Side-chain changes in a nanobody directed at a Zixibacteria methyltransferase

An asparagine in a helix near the target's C-terminus stands out in this site, hydrogen bonding to both the CDR3 loop and the framework of the starting nanobody (VHH). The target is methylated-DNA--protein-cysteine methyltransferase, or possibly one domain of it, from an unclassified member of candidate division Zixibacteria. All structures here are computed, and each outcome is a prediction drawn from a modeled interface, not a measurement.

Target sequence: MKKIYYTAMDTELGKIYLAGSDKGLKKLALHSREWHKFVEKVGKENRAKLVLEEGQLKNILKKLKNYLAGEKVEFKEKLDWEGFTPFQKKVWAQMLKIPYGQTRNYKWLAEKIKIKSPRAVGQACGSNPLPIVVPCHRVIASDGSLGGFGGGLGLKAKLLNLEGK

Starting nanobody sequence: QVQLVESGGGLVQAGGSLRLSCAASGATLSGFIVTWFRQAPGKEREFVAAVSLIDGSTTYLPSVKGRFTISRDNAKNTVYLQMSSLKPEDTAVYYCGGTRLPRGATGTIKAYWGQGTQVTVSS

The two are predicted to dock like this:
Amino acid sequence: MKKIYYTAMDTELGKIYLAGSDKGLKKLALHSREWHKFVEKVGKENRAKLVLEEGQLKNILKKLKNYLAGEKVEFKEKLDWEGFTPFQKKVWAQMLKIPYGQTRNYKWLAEKIKIKSPRAVGQACGSNPLPIVVPCHRVIASDGSLGGFGGGLGLKAKLLNLEGK
Amino acid sequence: QVQLVESGGGLVQAGGSLRLSCAASGATLSGFIVTWFRQAPGKEREFVAAVSLIDGSTTYLPSVKGRFTISRDNAKNTVYLQMSSLKPEDTAVYYCGGTRLPRGATGTIKAYWGQGTQVTVSS
Repeated sequence: MKKIYYTAMDTELGKIYLAGSDKGLKKLALHSREWHKFVEKVGKENRAKLVLEEGQLKNILKKLKNYLAGEKVEFKEKLDWEGFTPFQKKVWAQMLKIPYGQTRNYKWLAEKIKIKSPRAVGQACGSNPLPIVVPCHRVIASDGSLGGFGGGLGLKAKLLNLEGK
Repeated sequence: QVQLVESGGGLVQAGGSLRLSCAASGATLSGFIVTWFRQAPGKEREFVAAVSLIDGSTTYLPSVKGRFTISRDNAKNTVYLQMSSLKPEDTAVYYCGGTRLPRGATGTIKAYWGQGTQVTVSS
């Protein structure tokens, strides 16, 4: 039986939900709608169980709180990407290389993973299960505009402003 | 040196209106994302509204959507936050933030802040 630990935290971004397994962080939901979809998906797995357990997630919660307060934080936690496509994982792994306070455009990301379609890369960025920790907010359009973000453009703007020097 | 200066705050009765200004010097805002935040006593700083001066897109905190409008005057290098139907819970110091995102493949985010302007909404 696979246990998935979860907790919620009230933040300036609203209530956020965090889940992990023995393999690592699995989901960060910025909205209750996304959290409910994740809960439903776990409920369809015959050998998976959600367990309310803050203790397993205490350190990452502290890091998230410090990050939102404006501290430069490096998220080095193990990540559990079970069930995602190799293409999604390749995109997200490349995003993890984008330093705090910097941006890359979708074309750069596509070139680094040797794909000709920035649009396909953008779709994978939007499916990121761990926003903030896997920094999809640091990927922007080539003209300097925001592009997309699963948590809404206001949140993307806030995260980028928070990281600016 | 880019500087942002907020103005237009004050005391207003519930239901009233104010227009906040974020005037920029040292650079044009045309390549910026301009964001309004607010901070009430004892609370964390909260996103209110943003406009991209690259593509004109806007976004608003849900509780202010329909009551607040962000706009610009390019000739004055100024972004405005028109606030109407004000409520006591809108009482806060309002800050203007400017973010210049790099054009091209890579780059460093540049961010700038104003000093804030007080908005007090009495019942």

Residues are numbered sequentially along each chain, without an antibody numbering scheme. The asparagine is target N161, and its partners are nanobody T99 and W113. CDR3 also runs along the target loop from G101 to N105, while CDR2 meets target G144 and S145. Each candidate alters the best design so far, initially the starting nanobody.

1. The first candidate carries G107N in CDR3, where the glycine forms a main-chain hydrogen bond with target T103. It underperforms the starting design in silico. Asparagine keeps that bond but adds no contact, so the loop may prefer the flexibility or small size of glycine.

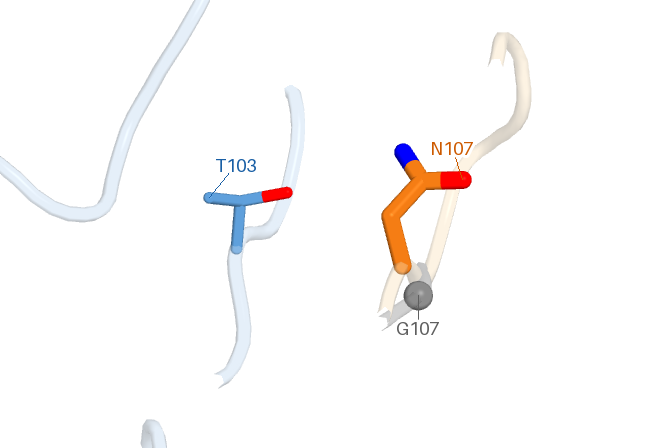
G107N is shown beside target T103, with the old side chain in gray, the new one in orange and target residues in blue. Dashes in these pictures mark polar contacts in a single prediction; the text goes by what most predictions agree on, which may be fewer bonds.

2. Y112F removes the hydroxyl from a CDR3 tyrosine that only grazes target N161. The candidate matches the starting design in silico and is not kept. Phenylalanine is just as peripheral, which suggests that the hydroxyl contributes little to the interface.

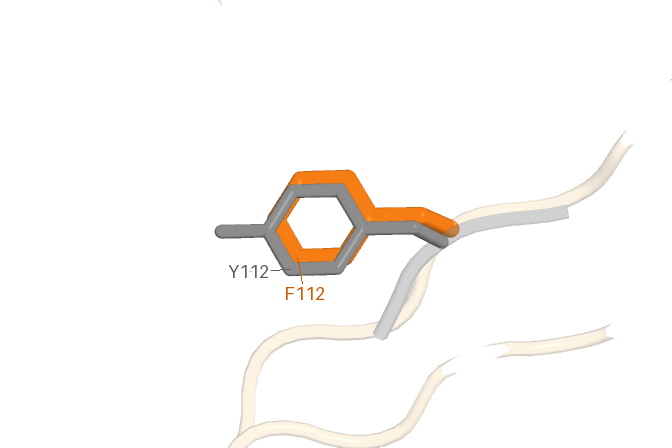
Y112F is shown with no target residue near enough to draw.

3. G107R puts arginine in place of the glycine bonded to the backbone of target T103. In silico, this underperforms the starting design. The bond survives, but arginine lies against the likewise positive target R104. Nanobody T106 loses its contact with that residue, and nanobody G104 its hydrogen bond to target N105. Repulsion and crowding may add to the cost of replacing glycine.

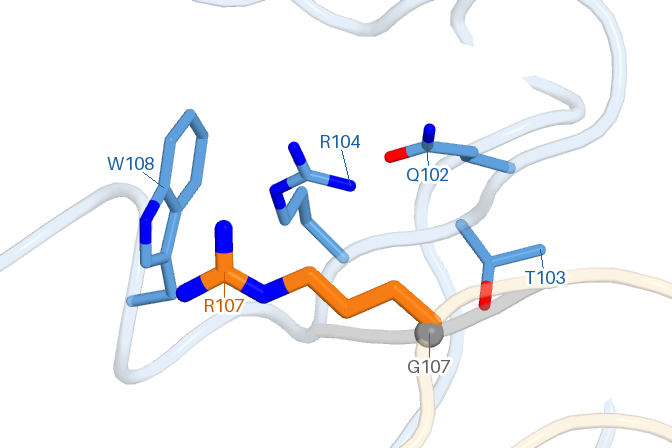
G107R appears with target Q102, T103, R104 and W108.

4. This candidate combines I54N, L101F, R103Y and G104L. Beforehand, I54 rests on target G144, L101 touches target I140, R103 has no lasting partner, and the G104 backbone bonds to target N105. It underperforms the starting design by a wide margin in silico. No reliable pose emerges, so the loss cannot be traced to a particular contact or change.

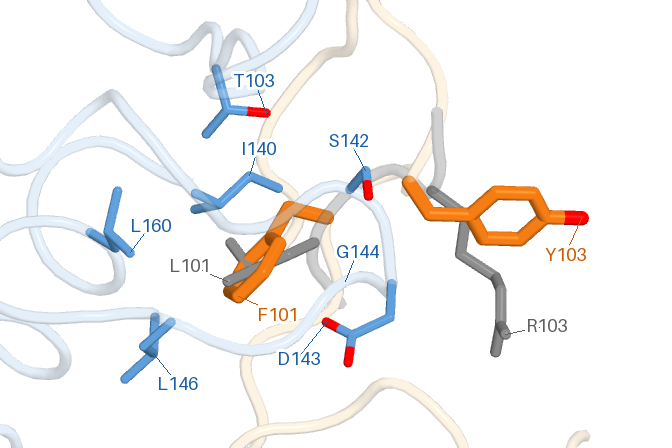
L101F and R103Y are drawn with target residues including T103, I140, L146 and L160.

5. L101V shortens the CDR3 leucine that touches target I140. The result underperforms the starting design in silico. Valine still meets the same residue, so the contacts offer no clear explanation, although its shorter, beta-branched shape may fill the space less well.

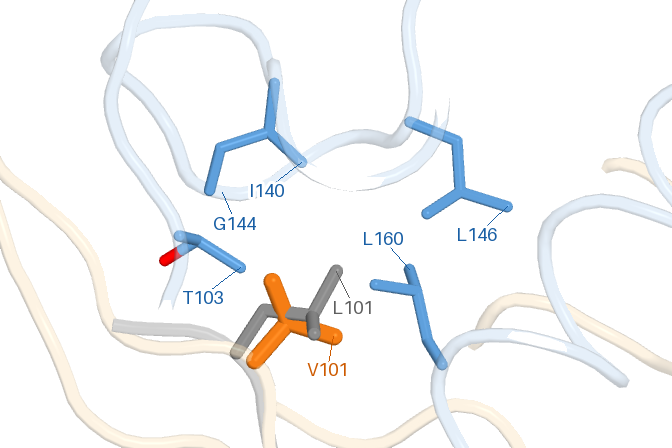
L101V is shown among target T103, I140, G144, L146 and L160.

6. T99D replaces a CDR3 threonine that lies against target L160 and hydrogen bonds to target N161. Compared with the starting design, it greatly underperforms in silico. The nanobody cannot be placed with confidence. One plausible cause is the cost of burying a negative charge beside a leucine.

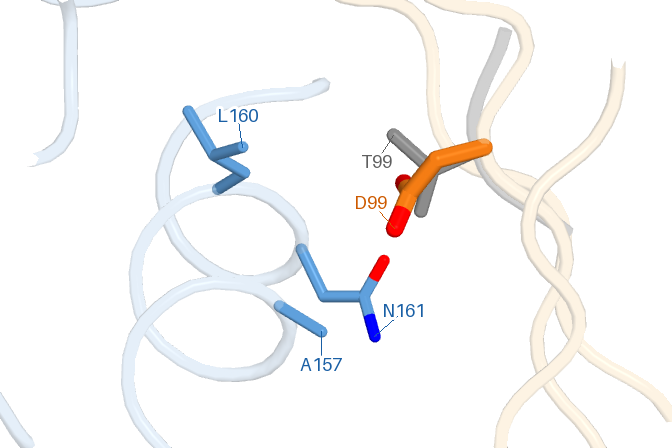
T99D appears beside target A157, L160 and N161.

7. T106I alters a CDR3 threonine that contacts target R104. The candidate outperforms the starting design in silico and becomes the best design so far. Isoleucine retains that contact and also reaches target N105 and W108. The larger nonpolar side chain probably suits the tryptophan ring and the aliphatic stem of the arginine.

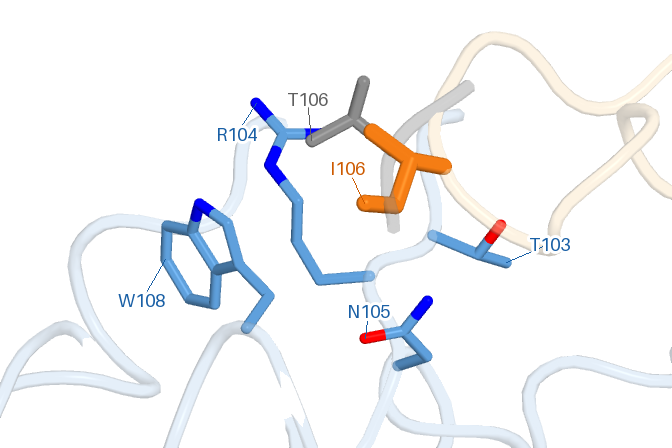
T106I is drawn with target T103, R104, N105 and W108.

8. I109V trims a CDR3 isoleucine that shares a backbone hydrogen bond with target G101 and nestles among target G101, Q102, T103, L160 and G164. It performs about as well in silico as the best design so far, and isoleucine stays. Valine gives up target Q102 and T103 but keeps the rest, suggesting that those lost contacts matter little.

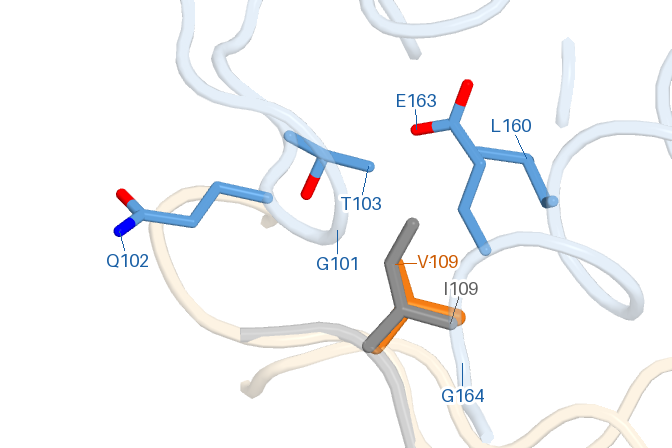
I109V is shown with target G101, Q102, T103, L160, E163 and G164.

9. T35V in CDR1 joins G98P, T99L and T108Q in CDR3. T99 touches target L160 and bonds to target N161. The others make only glancing contact: T35 with target A157, G98 with target N161, and T108 with target G101 and Q102. Together they underperform the best design so far in silico. V35 and P98 remain marginal, Q108 hydrogen bonds to target Q102, and L99 keeps the packing but loses the hydrogen bond. Nanobody R45 and L101 gain contacts, while nanobody A105 loses its hold on target T103, R104 and I140. The losses may outweigh the gains, but no single change can be blamed.

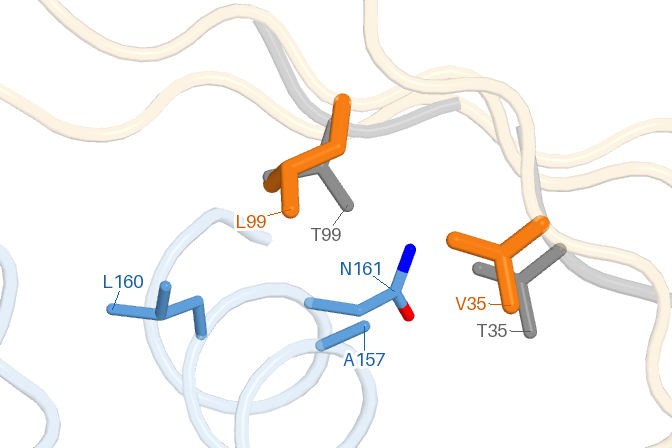
T99L and T35V appear with target A157, L160 and N161.

10. D55S, G98Y, T99S and G107K are applied together. D55 and G98 lightly brush target S145 and N161 respectively, T99 engages target L160 and N161, and G107 pairs with the backbone of target T103. In silico, the candidate severely underperforms the best design so far. Its pose is too uncertain to read. Replacing G107 is unfavorable in earlier candidates and may contribute here.

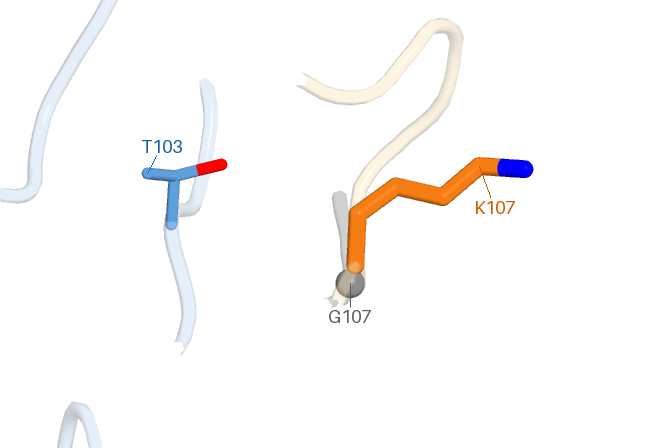
G107K is drawn next to target T103.

11. S52N lengthens a CDR2 serine that has no consistent contact with the target. This change outperforms the best design so far in silico and is carried forward with T106I. Asparagine hydrogen bonds to the backbone of target G144, apparently because its amide spans a gap that serine cannot.

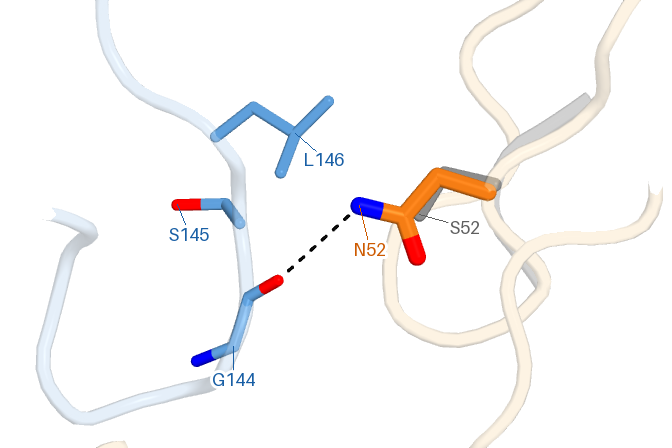
S52N is shown beside target G144, S145 and L146.

12. I109V returns, now alongside N52, with the isoleucine still bonded to target G101 and touching target Q102, T103, L160 and G164. The candidate is level with the best design so far in silico and is set aside. Valine again sheds only target Q102 and T103, supporting the view that its remaining contacts suffice.

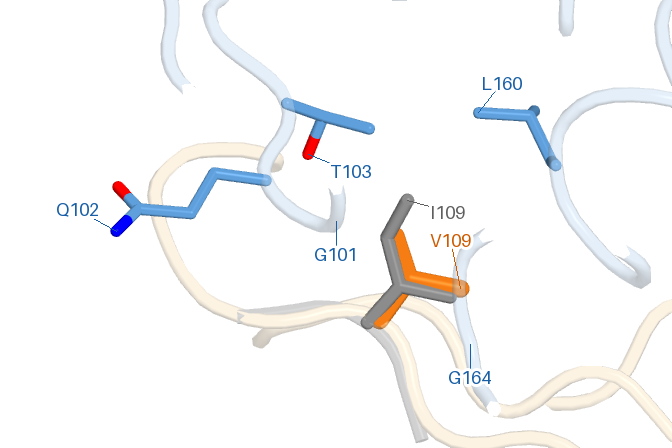
I109V appears among target G101, Q102, T103, L160 and G164.

13. T99L alone replaces the threonine that rests on target L160 and N161 and hydrogen bonds to the latter. It underperforms the best design so far in silico. Leucine touches both residues but cannot form that bond, a possible source of the loss. Elsewhere, contacts form with target G144, K158 and E163, while nanobody D55 releases target S145 and nanobody I109 releases target Q102.

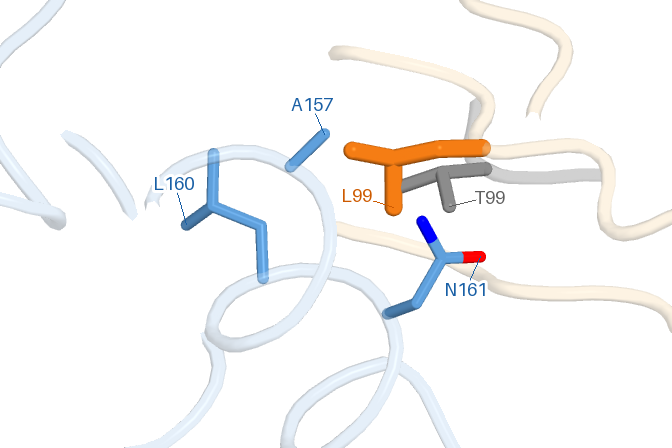
T99L is drawn with target A157, L160 and N161.

14. K110L removes the charge from a CDR3 residue that just skims target G164. Against the best design so far, it underperforms heavily in silico. Leucine is equally marginal, so local contacts do not explain the drop. Nanobody L101 and A105 gain contacts, but N52, D55 and F37 lose theirs with target G144, S145 and N161 respectively. The lysine may help position the nanobody indirectly.

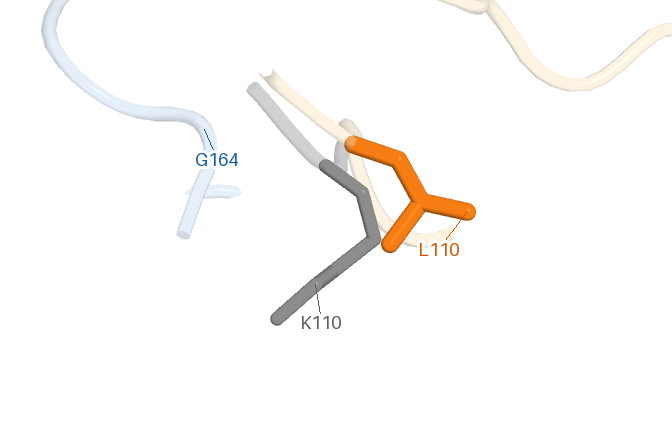
K110L is shown near target G164.

15. This candidate carries I33L, D55V, T99L and A105G. I33 touches target L146, D55 touches target S145, and T99 meets target L160 and bonds to target N161. A105 lies on target I140 and S142, with its backbone bonded to target T103 and R104. The combination outperforms the best design so far in silico, and all four changes are kept. L33 adds target A157 and V55 adds target D143. L99 retains only the packing, and G105 only the backbone bonds. Nanobody R45 gains a backbone bond to target K158, L101 leaves target I140, and I109 trades target Q102 and T103 for E163. Because T99L alone is unfavorable, the other changes appear to compensate, perhaps through broader packing or a more pliable loop, but their shares are unknown.

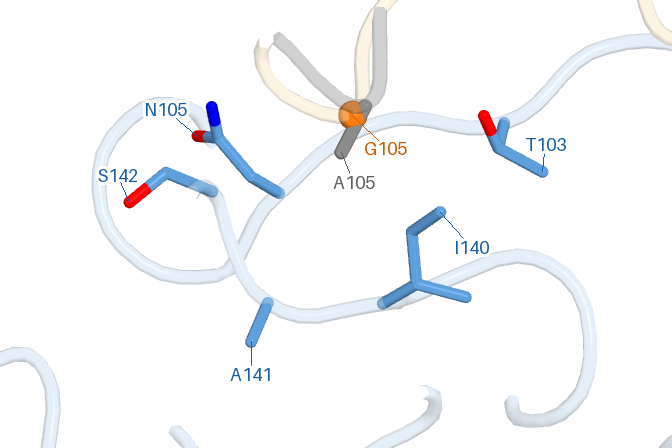
A105G appears with target T103, N105, I140, A141 and S142.

16. V55D and I106T restore starting residues, accompanied by G105D and I109P. V55 contacts target D143 and S145, G105 bonds to target T103 and R104, and I106 covers target R104, N105 and W108. I109 bonds to target G101 and touches target L160, E163 and G164. In silico, the set greatly underperforms the best design so far. D55 keeps only target S145, and T106 only target R104. D105 shifts to target N105 and W108, near the likewise negative target E111. P109, lacking an amide hydrogen, loses the backbone bond and moves to target Q102 and T103, while nanobody P102 picks up target I140. Both repulsion and disrupted backbone pairing could contribute.

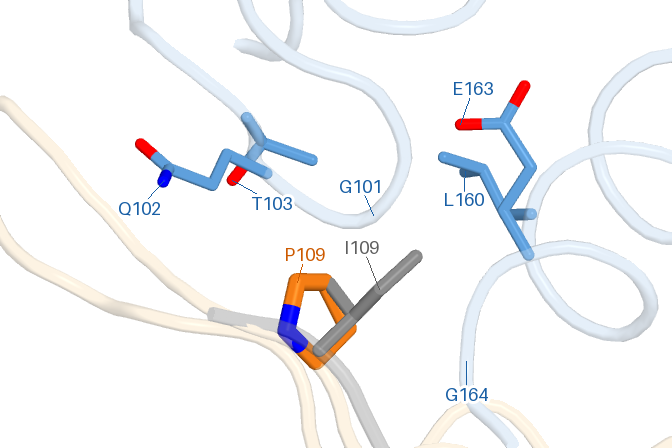
I109P is drawn among target G101, Q102, T103, L160, E163 and G164.

17. G98K adds a long, charged side chain at the base of CDR3, where glycine scarcely reaches target N161. The candidate underperforms the best design so far by a large margin in silico. Lysine makes similarly faint contact, and nanobody L101 regains target I140, neither of which accounts for the result. The nanobody's own fold may lack room for a side chain here.

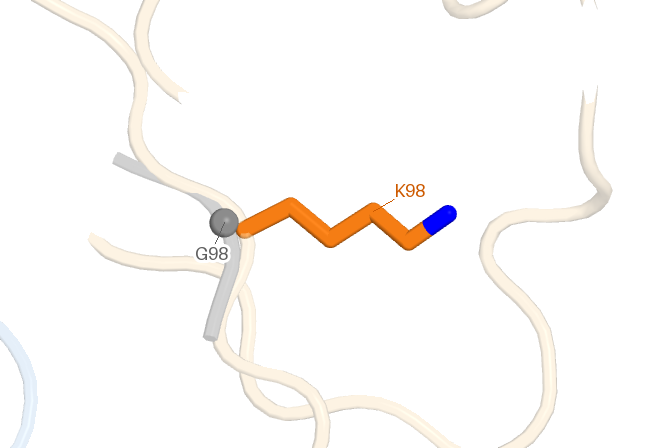
G98K is shown without target residues, as none is close enough to draw.

18. L33M, L99F, T108I and I109F are introduced together. L33 contacts target L146 and A157, L99 contacts target L160 and N161, and T108 brushes target G101 and Q102. I109 bonds to target G101 and lies against target L160, E163 and G164. The result markedly underperforms the best design so far in silico. M33 keeps the same partners, F99 adds target A157, I108 settles on target Q102, and F109 adds target Q102 and T103. Nanobody V55 loses target D143. The aromatic rings may be too bulky despite their wider reach, though no change is isolated.

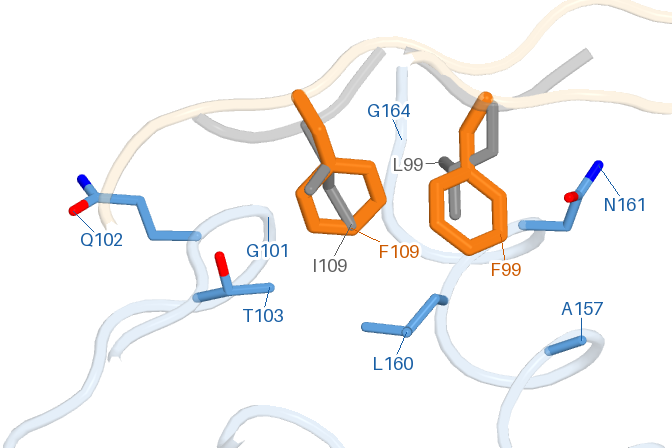
I109F and L99F appear with target residues including G101, T103, A157, L160 and N161.

Candidate 15 is the best design overall and far outperforms the starting nanobody in silico. It carries I33L, S52N, D55V, T99L, A105G and T106I, and its interface is predicted with confidence.

Final nanobody sequence: QVQLVESGGGLVQAGGSLRLSCAASGATLSGFLVTWFRQAPGKEREFVAAVNLIVGSTTYLPSVKGRFTISRDNAKNTVYLQMSSLKPEDTAVYYCGGLRLPRGGIGTIKAYWGQGTQVTVSS

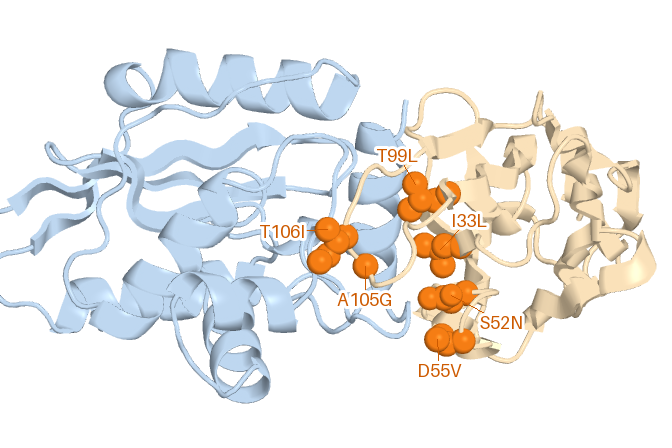
The whole final complex is shown with the target in pale blue, the nanobody in pale orange and side chains that differ from the start as orange spheres.

The predictions favor a CDR3 whose backbone hydrogen bonds along target G101 to N105, using nanobody G104, G105, G107 and I109. They also favor medium-sized aliphatic side chains: isoleucine at nanobody position 106 against target R104 and W108, isoleucine or valine at 109 against target L160, and leucine over valine at 101. In CDR2, they prefer asparagine to serine at 52, where it reaches the backbone of target G144. Leucine at nanobody position 99 covers target L160 and N161, but is favored only in the company of L33, V55 and G105. Framework residues F37, R45, F47 and W113, never varied here, line the target helix from G154 to N161.

Within the nanobody, the predictions argue against replacing G107, placing lysine at 98 or aspartate at 99, and exchanging K110 for leucine. On the weaker evidence of combined changes, they also disfavor aspartate at 105, proline at 109, and aromatic rings at 99 and 109.